# Substitutions in a minibinder against a DUF6916 protein

The target is a DUF6916 domain-containing protein from Rhodothermales.

Target sequence: MSTLSKREHFEGKEGMTLKVHLDEQTTAELTQIDYNDKSNEQVDGFSAVFEGPVDQAFDQDLHRVEHPDAGPGELFLVPVVGGDPQKRHYELTVANLKDKPPGGDTKGE

Starting binder: PSEREFRERLALLIAKIEDPTPENLEEGRRVKEELQELVKDDPDYRFMGNIYIPMFLRKVRAAEQ

This is the structural model for those sequences.
Amino acid sequence: MSTLSKREHFEGKEGMTLKVHLDEQTTAELTQIDYNDKSNEQVDGFSAVFEGPVDQAFDQDLHRVEHPDAGPGELFLVPVVGGDPQKRHYELTVANLKDKPPGGDTKGE
Amino acid sequence: PSEREFRERLALLIAKIEDPTPENLEEGRRVKEELQELVKDDPDYRFMGNIYIPMFLRKVRAAEQ
Repeated sequence: MSTLSKREHFEGKEGMTLKVHLDEQTTAELTQIDYNDKSNEQVDGFSAVFEGPVDQAFDQDLHRVEHPDAGPGELFLVPVVGGDPQKRHYELTVANLKDKPPGGDTKGE
Repeated sequence: PSEREFRERLALLIAKIEDPTPENLEEGRRVKEELQELVKDDPDYRFMGNIYIPMFLRKVRAAEQ
């Protein structure tokens, strides 16, 4: 169950609250603060930046999350440097390589 | 990070993704950590790493099932 890889769940959604499961009993709430289209000839993708509480920090990993519109899924979240020292910042990247599969149907595009 | 160091680490990780034997997955964890540290302060290299690192992690999780 992974509909969380679609642009429509993040594009234009600044202010949205994402729940991240830190363990079976603990959830951190992240707020989306940025979205960037990253598509080019080699990659179809985007990134988004989230802010969250300093007292519930977590490491880079595939995390279980709850998206308010799309429901549960997994997202790769990476701690990054942000401007507000009273918040933690995390970057989401979603990307599909256009030339990755052997004999892929995107050759020459 | 130097472009050479980045390319070498990325190529190693990609090789583990493409042939995910138990030995390659074990070695891939070390390569992944080295790549994370190498790119953490460079947004352009970090974006490229963020394409492949989750691919590797998914291979690890698939092997654990």

Every structure here, and every gain or loss in binding, is computed rather than measured.

## Step 1: I14D and K32R

The binder's Ile14, in helix 1, and Lys32, in helix 2, have no steady hold on the target. With I14D and K32R, the variant is predicted to bind tighter than the starting design and becomes the running best.

Asp14 forms a salt bridge with target Lys100. Arg32 hydrogen-bonds to target Gln60, including its backbone, while binder Gln36 gives up its own bond to that residue. Arginine's guanidinium can donate several hydrogen bonds at once, but either substitution could account for the gain.

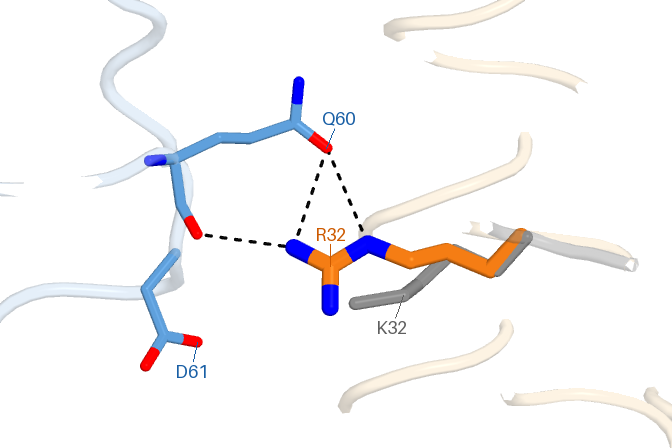
K32R near target Gln60 and Asp61, with the old side chain gray, the new one orange and target residues blue. Each close-up shows one of several predicted models, with close polar atoms joined by dashes; the text counts only contacts that most of the models share.

## Step 2: D14F, Q36S and L57R

Binder Asp14 pairs with target Lys100, Gln36 rests against target Gln60, and Leu57, in helix 3, lies on target Leu62 and Phe76. The model suggests that these substitutions leave affinity far lower than before, so they are dropped.

No reliable binding arrangement emerges. Losing a salt bridge while pushing a charge into a hydrophobic patch is a plausible cause.

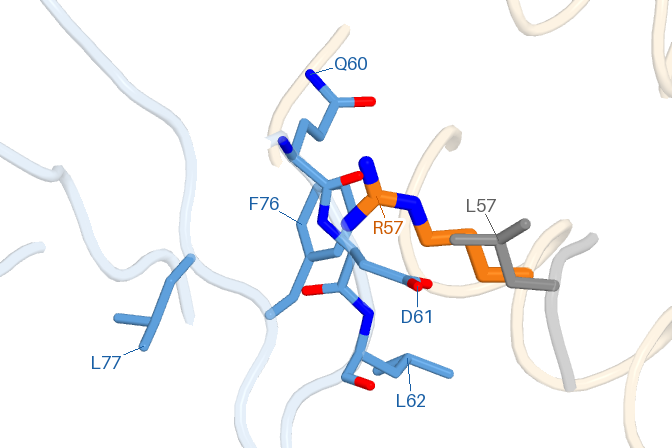
L57R laid onto the earlier pose, near target Leu62 and Phe76.

## Step 3: E18G and L57F

Binder Glu18, in helix 1, has no steady partner here, while Leu57 covers target Leu62 and Phe76. Following E18G and L57F, the binder is predicted to bind much more weakly, and the running best stands.

Its position on the target is uncertain. Phenylalanine is hydrophobic but may be too bulky for leucine's place, and glycine may loosen helix 1.

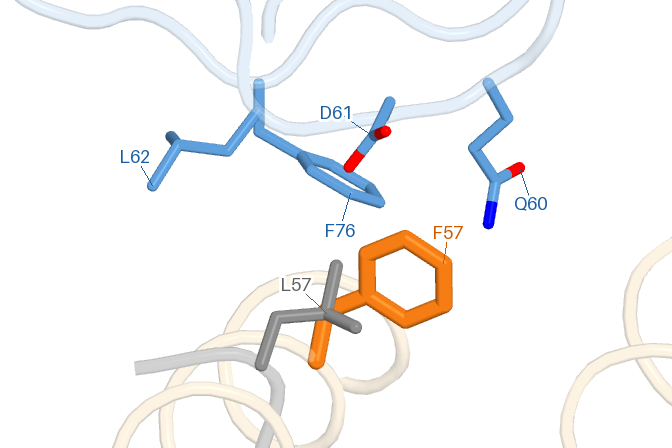
L57F beside target Leu62 and Phe76.

## Step 4: Q36H and N50D

Binder Gln36 touches target Gln60. Binder Asn50, in helix 3, sits against target Phe76 and Thr93 and hydrogen-bonds to the latter. The predicted interface with Q36H and N50D is much worse than that of the running best, and neither is kept.

The model cannot place this variant with confidence. Aspartate would bring a negative charge beside an aromatic ring and near target Glu91, which may be costly, although His36 could share the blame.

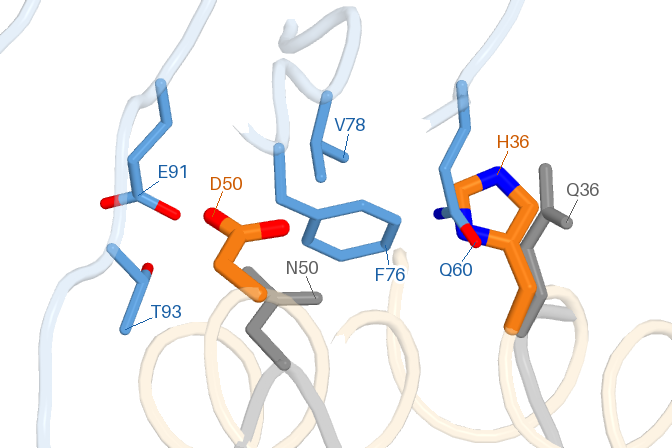
N50D and Q36H laid onto the earlier pose, near target Gln60, Phe76, Glu91 and Thr93.

## Step 5: N50V, P54F and R61M

All three sites lie in helix 3. Binder Asn50 meets target Phe76 and Thr93, and Pro54 meets target Leu62 and Phe76. Binder Arg61 forms salt bridges with target Asp61 and Glu74, and both leans on Leu62 and bonds to its backbone. Against the running best, this variant is predicted to bind far more weakly and is discarded.

No dependable pose is found. Methionine cannot reproduce arginine's polar interactions, and Phe54 may crowd a close-fitting surface.

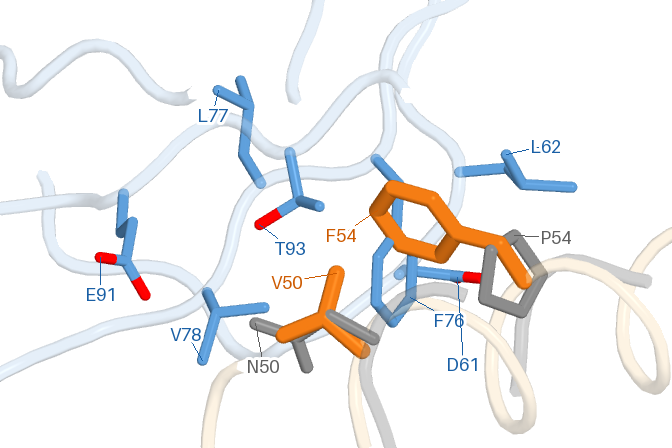
N50V and P54F laid onto the earlier pose, near target Leu62, Phe76 and Thr93.

## Step 6: R32Y, F47L and R61K

Binder Arg32 bonds to target Gln60, and Arg61 bridges target Asp61 and Glu74. Binder Phe47, in helix 3, nestles among target Lys38, Val43 and Thr93. The model suggests that affinity falls sharply, so the running best is unchanged.

The docking is unresolved. Even conservative swaps may matter: leucine covers less surface than phenylalanine, and lysine keeps arginine's charge without its spread of hydrogen-bond donors.

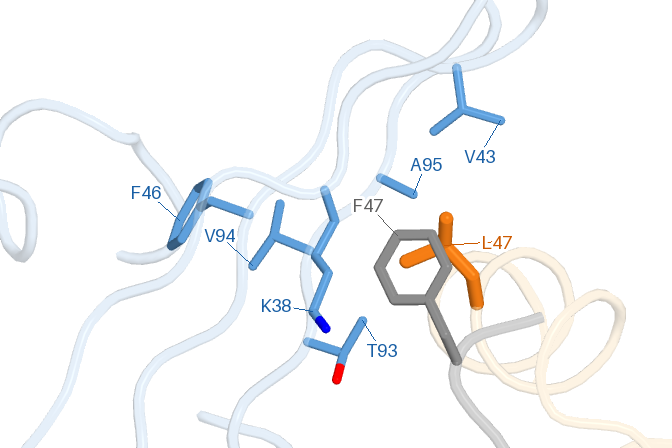
F47L among target Lys38, Val43, Phe46 and Thr93.

## Step 7: Q36W, N50S and P54A

Binder Gln36 contacts target Gln60, Asn50 contacts target Phe76 and Thr93, and Pro54 contacts target Leu62 and Phe76. Following these substitutions, the binder is predicted to bind more strongly, and it becomes the running best.

Trp36 reaches target Val78 as well as Gln60. Ser50 keeps both neighbors without the hydrogen bond to Thr93, and Ala54 retains only Phe76. Binder Met48 and Met55 now touch target Val43 and Leu97, respectively. Small side chains and the removal of a helix-distorting proline may let helix 3 settle more closely, but no substitution is tested alone.

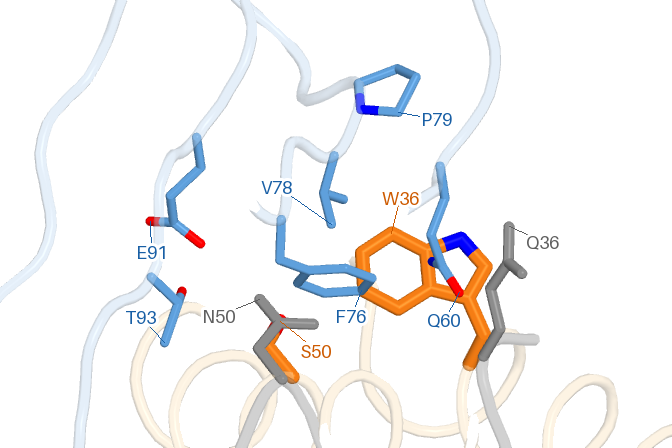
N50S and Q36W near target Gln60, Phe76, Val78 and Thr93.

## Step 8: R32H, W36N and R58L

Binder Arg32 bonds to target Gln60, Trp36 covers target Gln60 and Val78, and Arg58, in helix 3, lies against target Leu62 and Glu109. The modelled interface is far poorer than that of the running best, so the variant is set aside.

There is no trustworthy pose to inspect. All three replacements are shorter, and those in helix 2 may no longer reach the Gln60 loop.

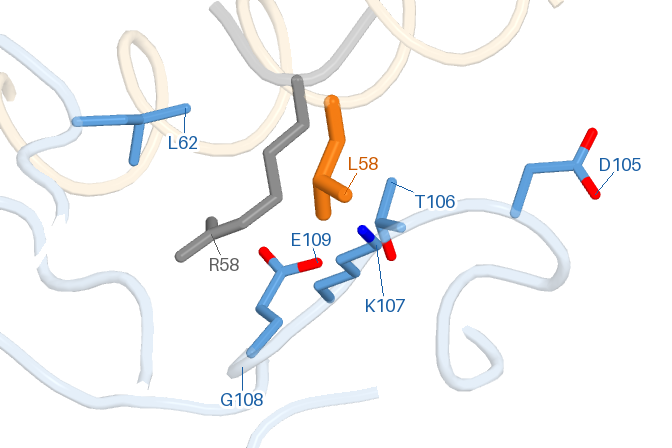
R58L laid onto the earlier pose, near target Leu62 and Glu109.

## Step 9: I53V, L57H and R61N

Binder Ile53 rests on target Phe76, Leu57 on target Asp61, Leu62 and Phe76, and Arg61 pairs with target Asp61 and Glu74. Compared with the running best, the variant is expected to bind much more weakly and is not retained.

Its placement is unclear. These helix 3 substitutions probably thin the hydrophobic cover over Phe76 while removing the charge that serves both acids.

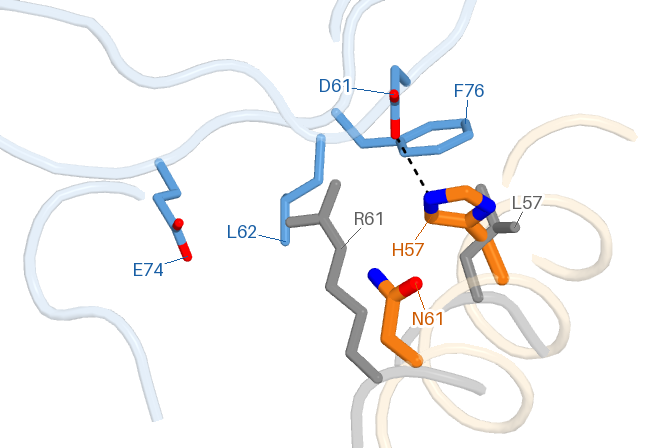
L57H and R61N near target Asp61, Leu62, Glu74 and Phe76.

## Step 10: V31Y, W36R and K59V

Binder Val31, in helix 2, and Lys59, in helix 3, make no lasting target contact, while Trp36 lies on target Gln60 and Val78. The model suggests that these substitutions leave affinity higher than before, and all three enter the running best.

Arg36 gives up Val78 but stays against Gln60 and forms a salt bridge with target Asp59. A long, positive side chain seems to suit this acidic loop. Tyr31 and Val59 make no steady contact either, so the interface does not explain any contribution from them.

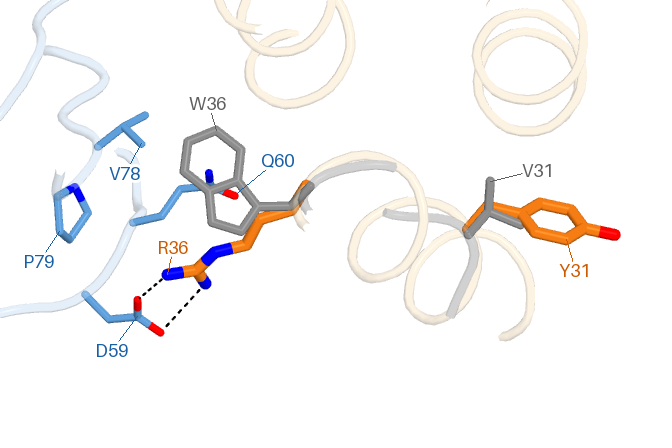
W36R and V31Y, with target Asp59, Gln60 and Val78.

## Step 11: E18K and P20D

In the running best, binder Glu18 now forms a salt bridge with target Lys100. Binder Pro20, in a loop, has no steady partner. Following E18K and P20D, predicted binding is far weaker, and both are dropped.

The model settles on no convincing complex. Reversing the charge at 18 would turn attraction to Lys100 into repulsion, and losing proline may also relax the loop.

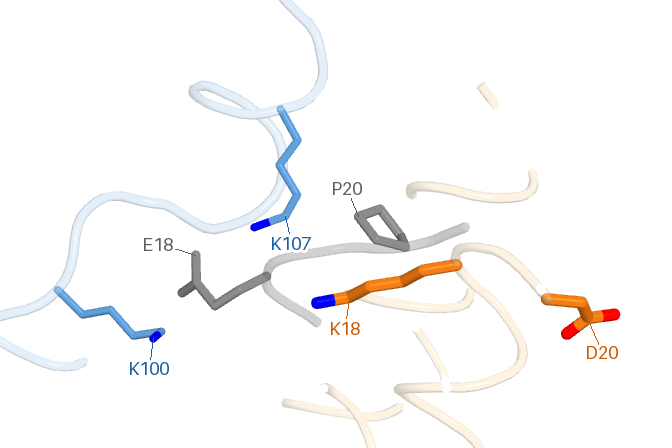
E18K and P20D laid onto the earlier pose, with target Lys100 and Lys107.

## Step 12: E18H, I51E and L57Y

Binder Glu18 pairs with target Lys100. Binder Ile51, in helix 3, fits against target Val43, Ala95 and Leu97, and Leu57 against target Asp61, Leu62 and Phe76. The computed interface is much worse, so the running best remains.

No clear binding mode appears. Burying glutamate among nonpolar side chains is probably expensive, on top of a lost acid at 18 and a bulky ring at 57.

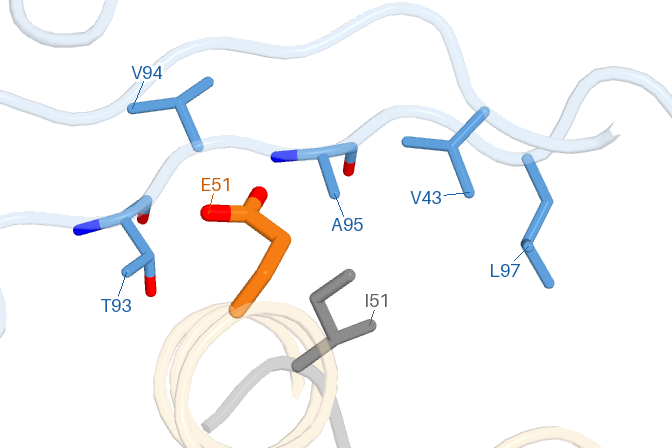
I51E facing target Val43, Ala95 and Leu97.

## Step 13: D19T, R46W and A54R

Binder Asp19, in a loop, has no regular target contact. In helix 3, Arg46 touches target Val80 and pairs with Glu91, while Ala54 sits on target Phe76. Relative to the running best, the variant is predicted to bind far more weakly and is abandoned.

Its orientation is uncertain. Tryptophan cannot replace the salt bridge, and arginine may be too large and polar for a site that accommodates proline or alanine.

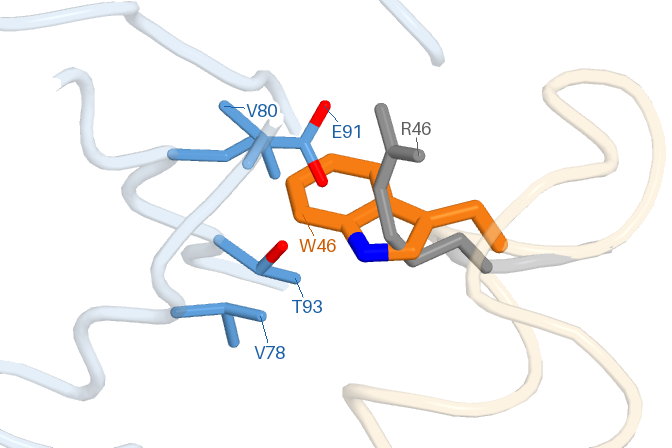
R46W laid onto the earlier pose, near target Val80 and Glu91.

## Step 14: R9Q, R32K and M48E

Binder Arg9, in helix 1, has no steady partner, Arg32 bonds to target Gln60, and Met48 touches target Val43. The model suggests that affinity ends up far lower, and the substitutions are not carried forward.

None of the new residues holds a steady contact. Binder Arg36 also loses target Asp59, although binder Asp14 gains a salt bridge with target Lys107. Lysine again fails to engage Gln60, as in the starting design, and glutamate seems a poor match for valine.

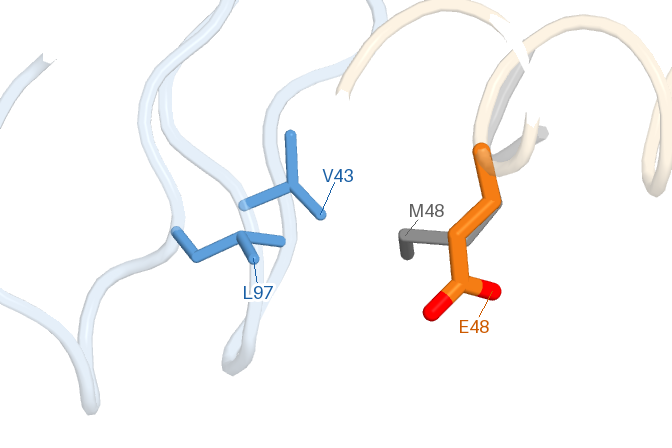
M48E near target Val43 and Leu97.

## Step 15: D14E, R46V and L57A

Binder Asp14 pairs with target Lys100, Arg46 with target Glu91, and Leu57 lies across target Asp61, Leu62 and Phe76. Following these substitutions, the binder is expected to bind much more weakly, leaving the running best in place.

The prediction offers no firm pose. Glu14 preserves the charge, so the likelier causes are the lost salt bridge at 46 and the gap alanine would leave at 57.

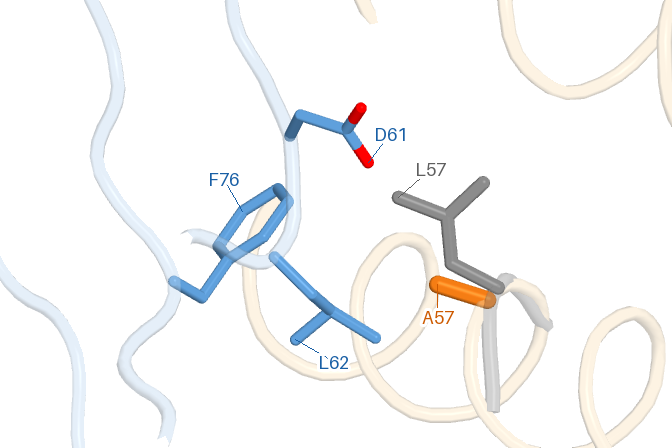
L57A laid onto the earlier pose, near target Asp61, Leu62 and Phe76.

## Step 16: F47Y, Y52F and M55Y

Binder Phe47 is now surrounded by target Lys38, Val43, Phe46, Ser47, Thr93 and Ala95. Further along helix 3, Tyr52 and Met55 both touch target Leu97. The predicted interface is far worse than that of the running best, and the variant is not kept.

Tyr47 gains a hydrogen bond to the backbone of target Val94 but loses Val43 and Phe46. Phe52 makes no steady contact, and Tyr55 meets target Gly103 instead of Leu97. The new bond apparently does not repay the lost hydrophobic packing.

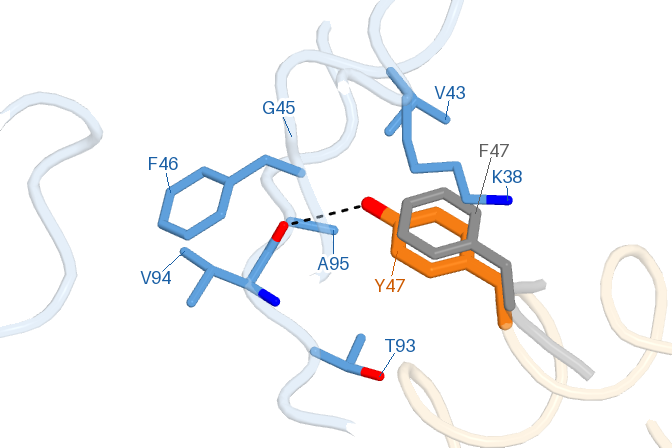
F47Y among target Lys38, Val43, Phe46, Val94 and Ala95.

## Step 17: D19L, M48L and R61E

Binder Asp19 has no steady partner, Met48 touches target Val43, and Arg61 bridges target Asp61 and Glu74 while bonding to the Leu62 backbone. Set against the running best, this variant is predicted to bind far more weakly and is dropped.

It cannot be docked with confidence. Glutamate at 61 would face two other acids, making repulsion the likeliest explanation.

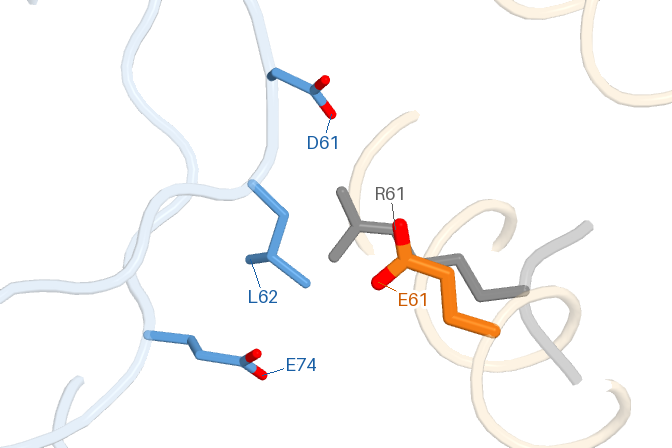
R61E near target Asp61, Leu62 and Glu74.

## The resulting design

The best design overall comes from step 10. It differs from the start by I14D, V31Y, K32R, Q36R, N50S, P54A and K59V, has a confidently modelled interface, and is predicted to bind far better than the starting binder.

Final binder: PSEREFRERLALLDAKIEDPTPENLEEGRRYREELRELVKDDPDYRFMGSIYIAMFLRVVRAAEQ

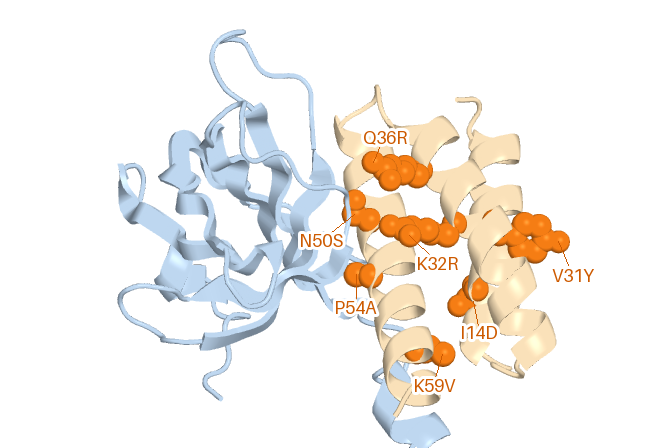
The final complex, with the target pale blue, the binder pale orange and side chains that differ from the start as orange spheres.

## What this target wants from a binder

The predictions favor a helix 3 that lays closely fitting, largely nonpolar side chains across the target's strands. Binder Phe47, Met48, Ile51, Tyr52 and Met55 cover the area around target Val43, Ala95 and Leu97. Binder Ile53 and Leu57, with small residues at 50 and 54, cover target Phe76, and Leu57 and Arg58 lie on target Leu62.

Around this core, the predictions favor complementary polar partners. Binder arginines at 32, 36, 46 and 61 serve target Gln60, Asp59, Glu91 and the Asp61–Glu74 pair, respectively. Binder acids at 14 and 18 meet target Lys100, and binder Asp44 meets target Lys38.

The changes to avoid appear to be acids at 48, 50 or 51, bulk at 54, reversed charges at 18 or 61, and any replacement of Phe47, Leu57 or the arginines at 32, 46 and 61. Because the substitutions always come in groups, each of these preferences is an inference, best supported at 57 and 61, where every replacement tried accompanies a large predicted loss.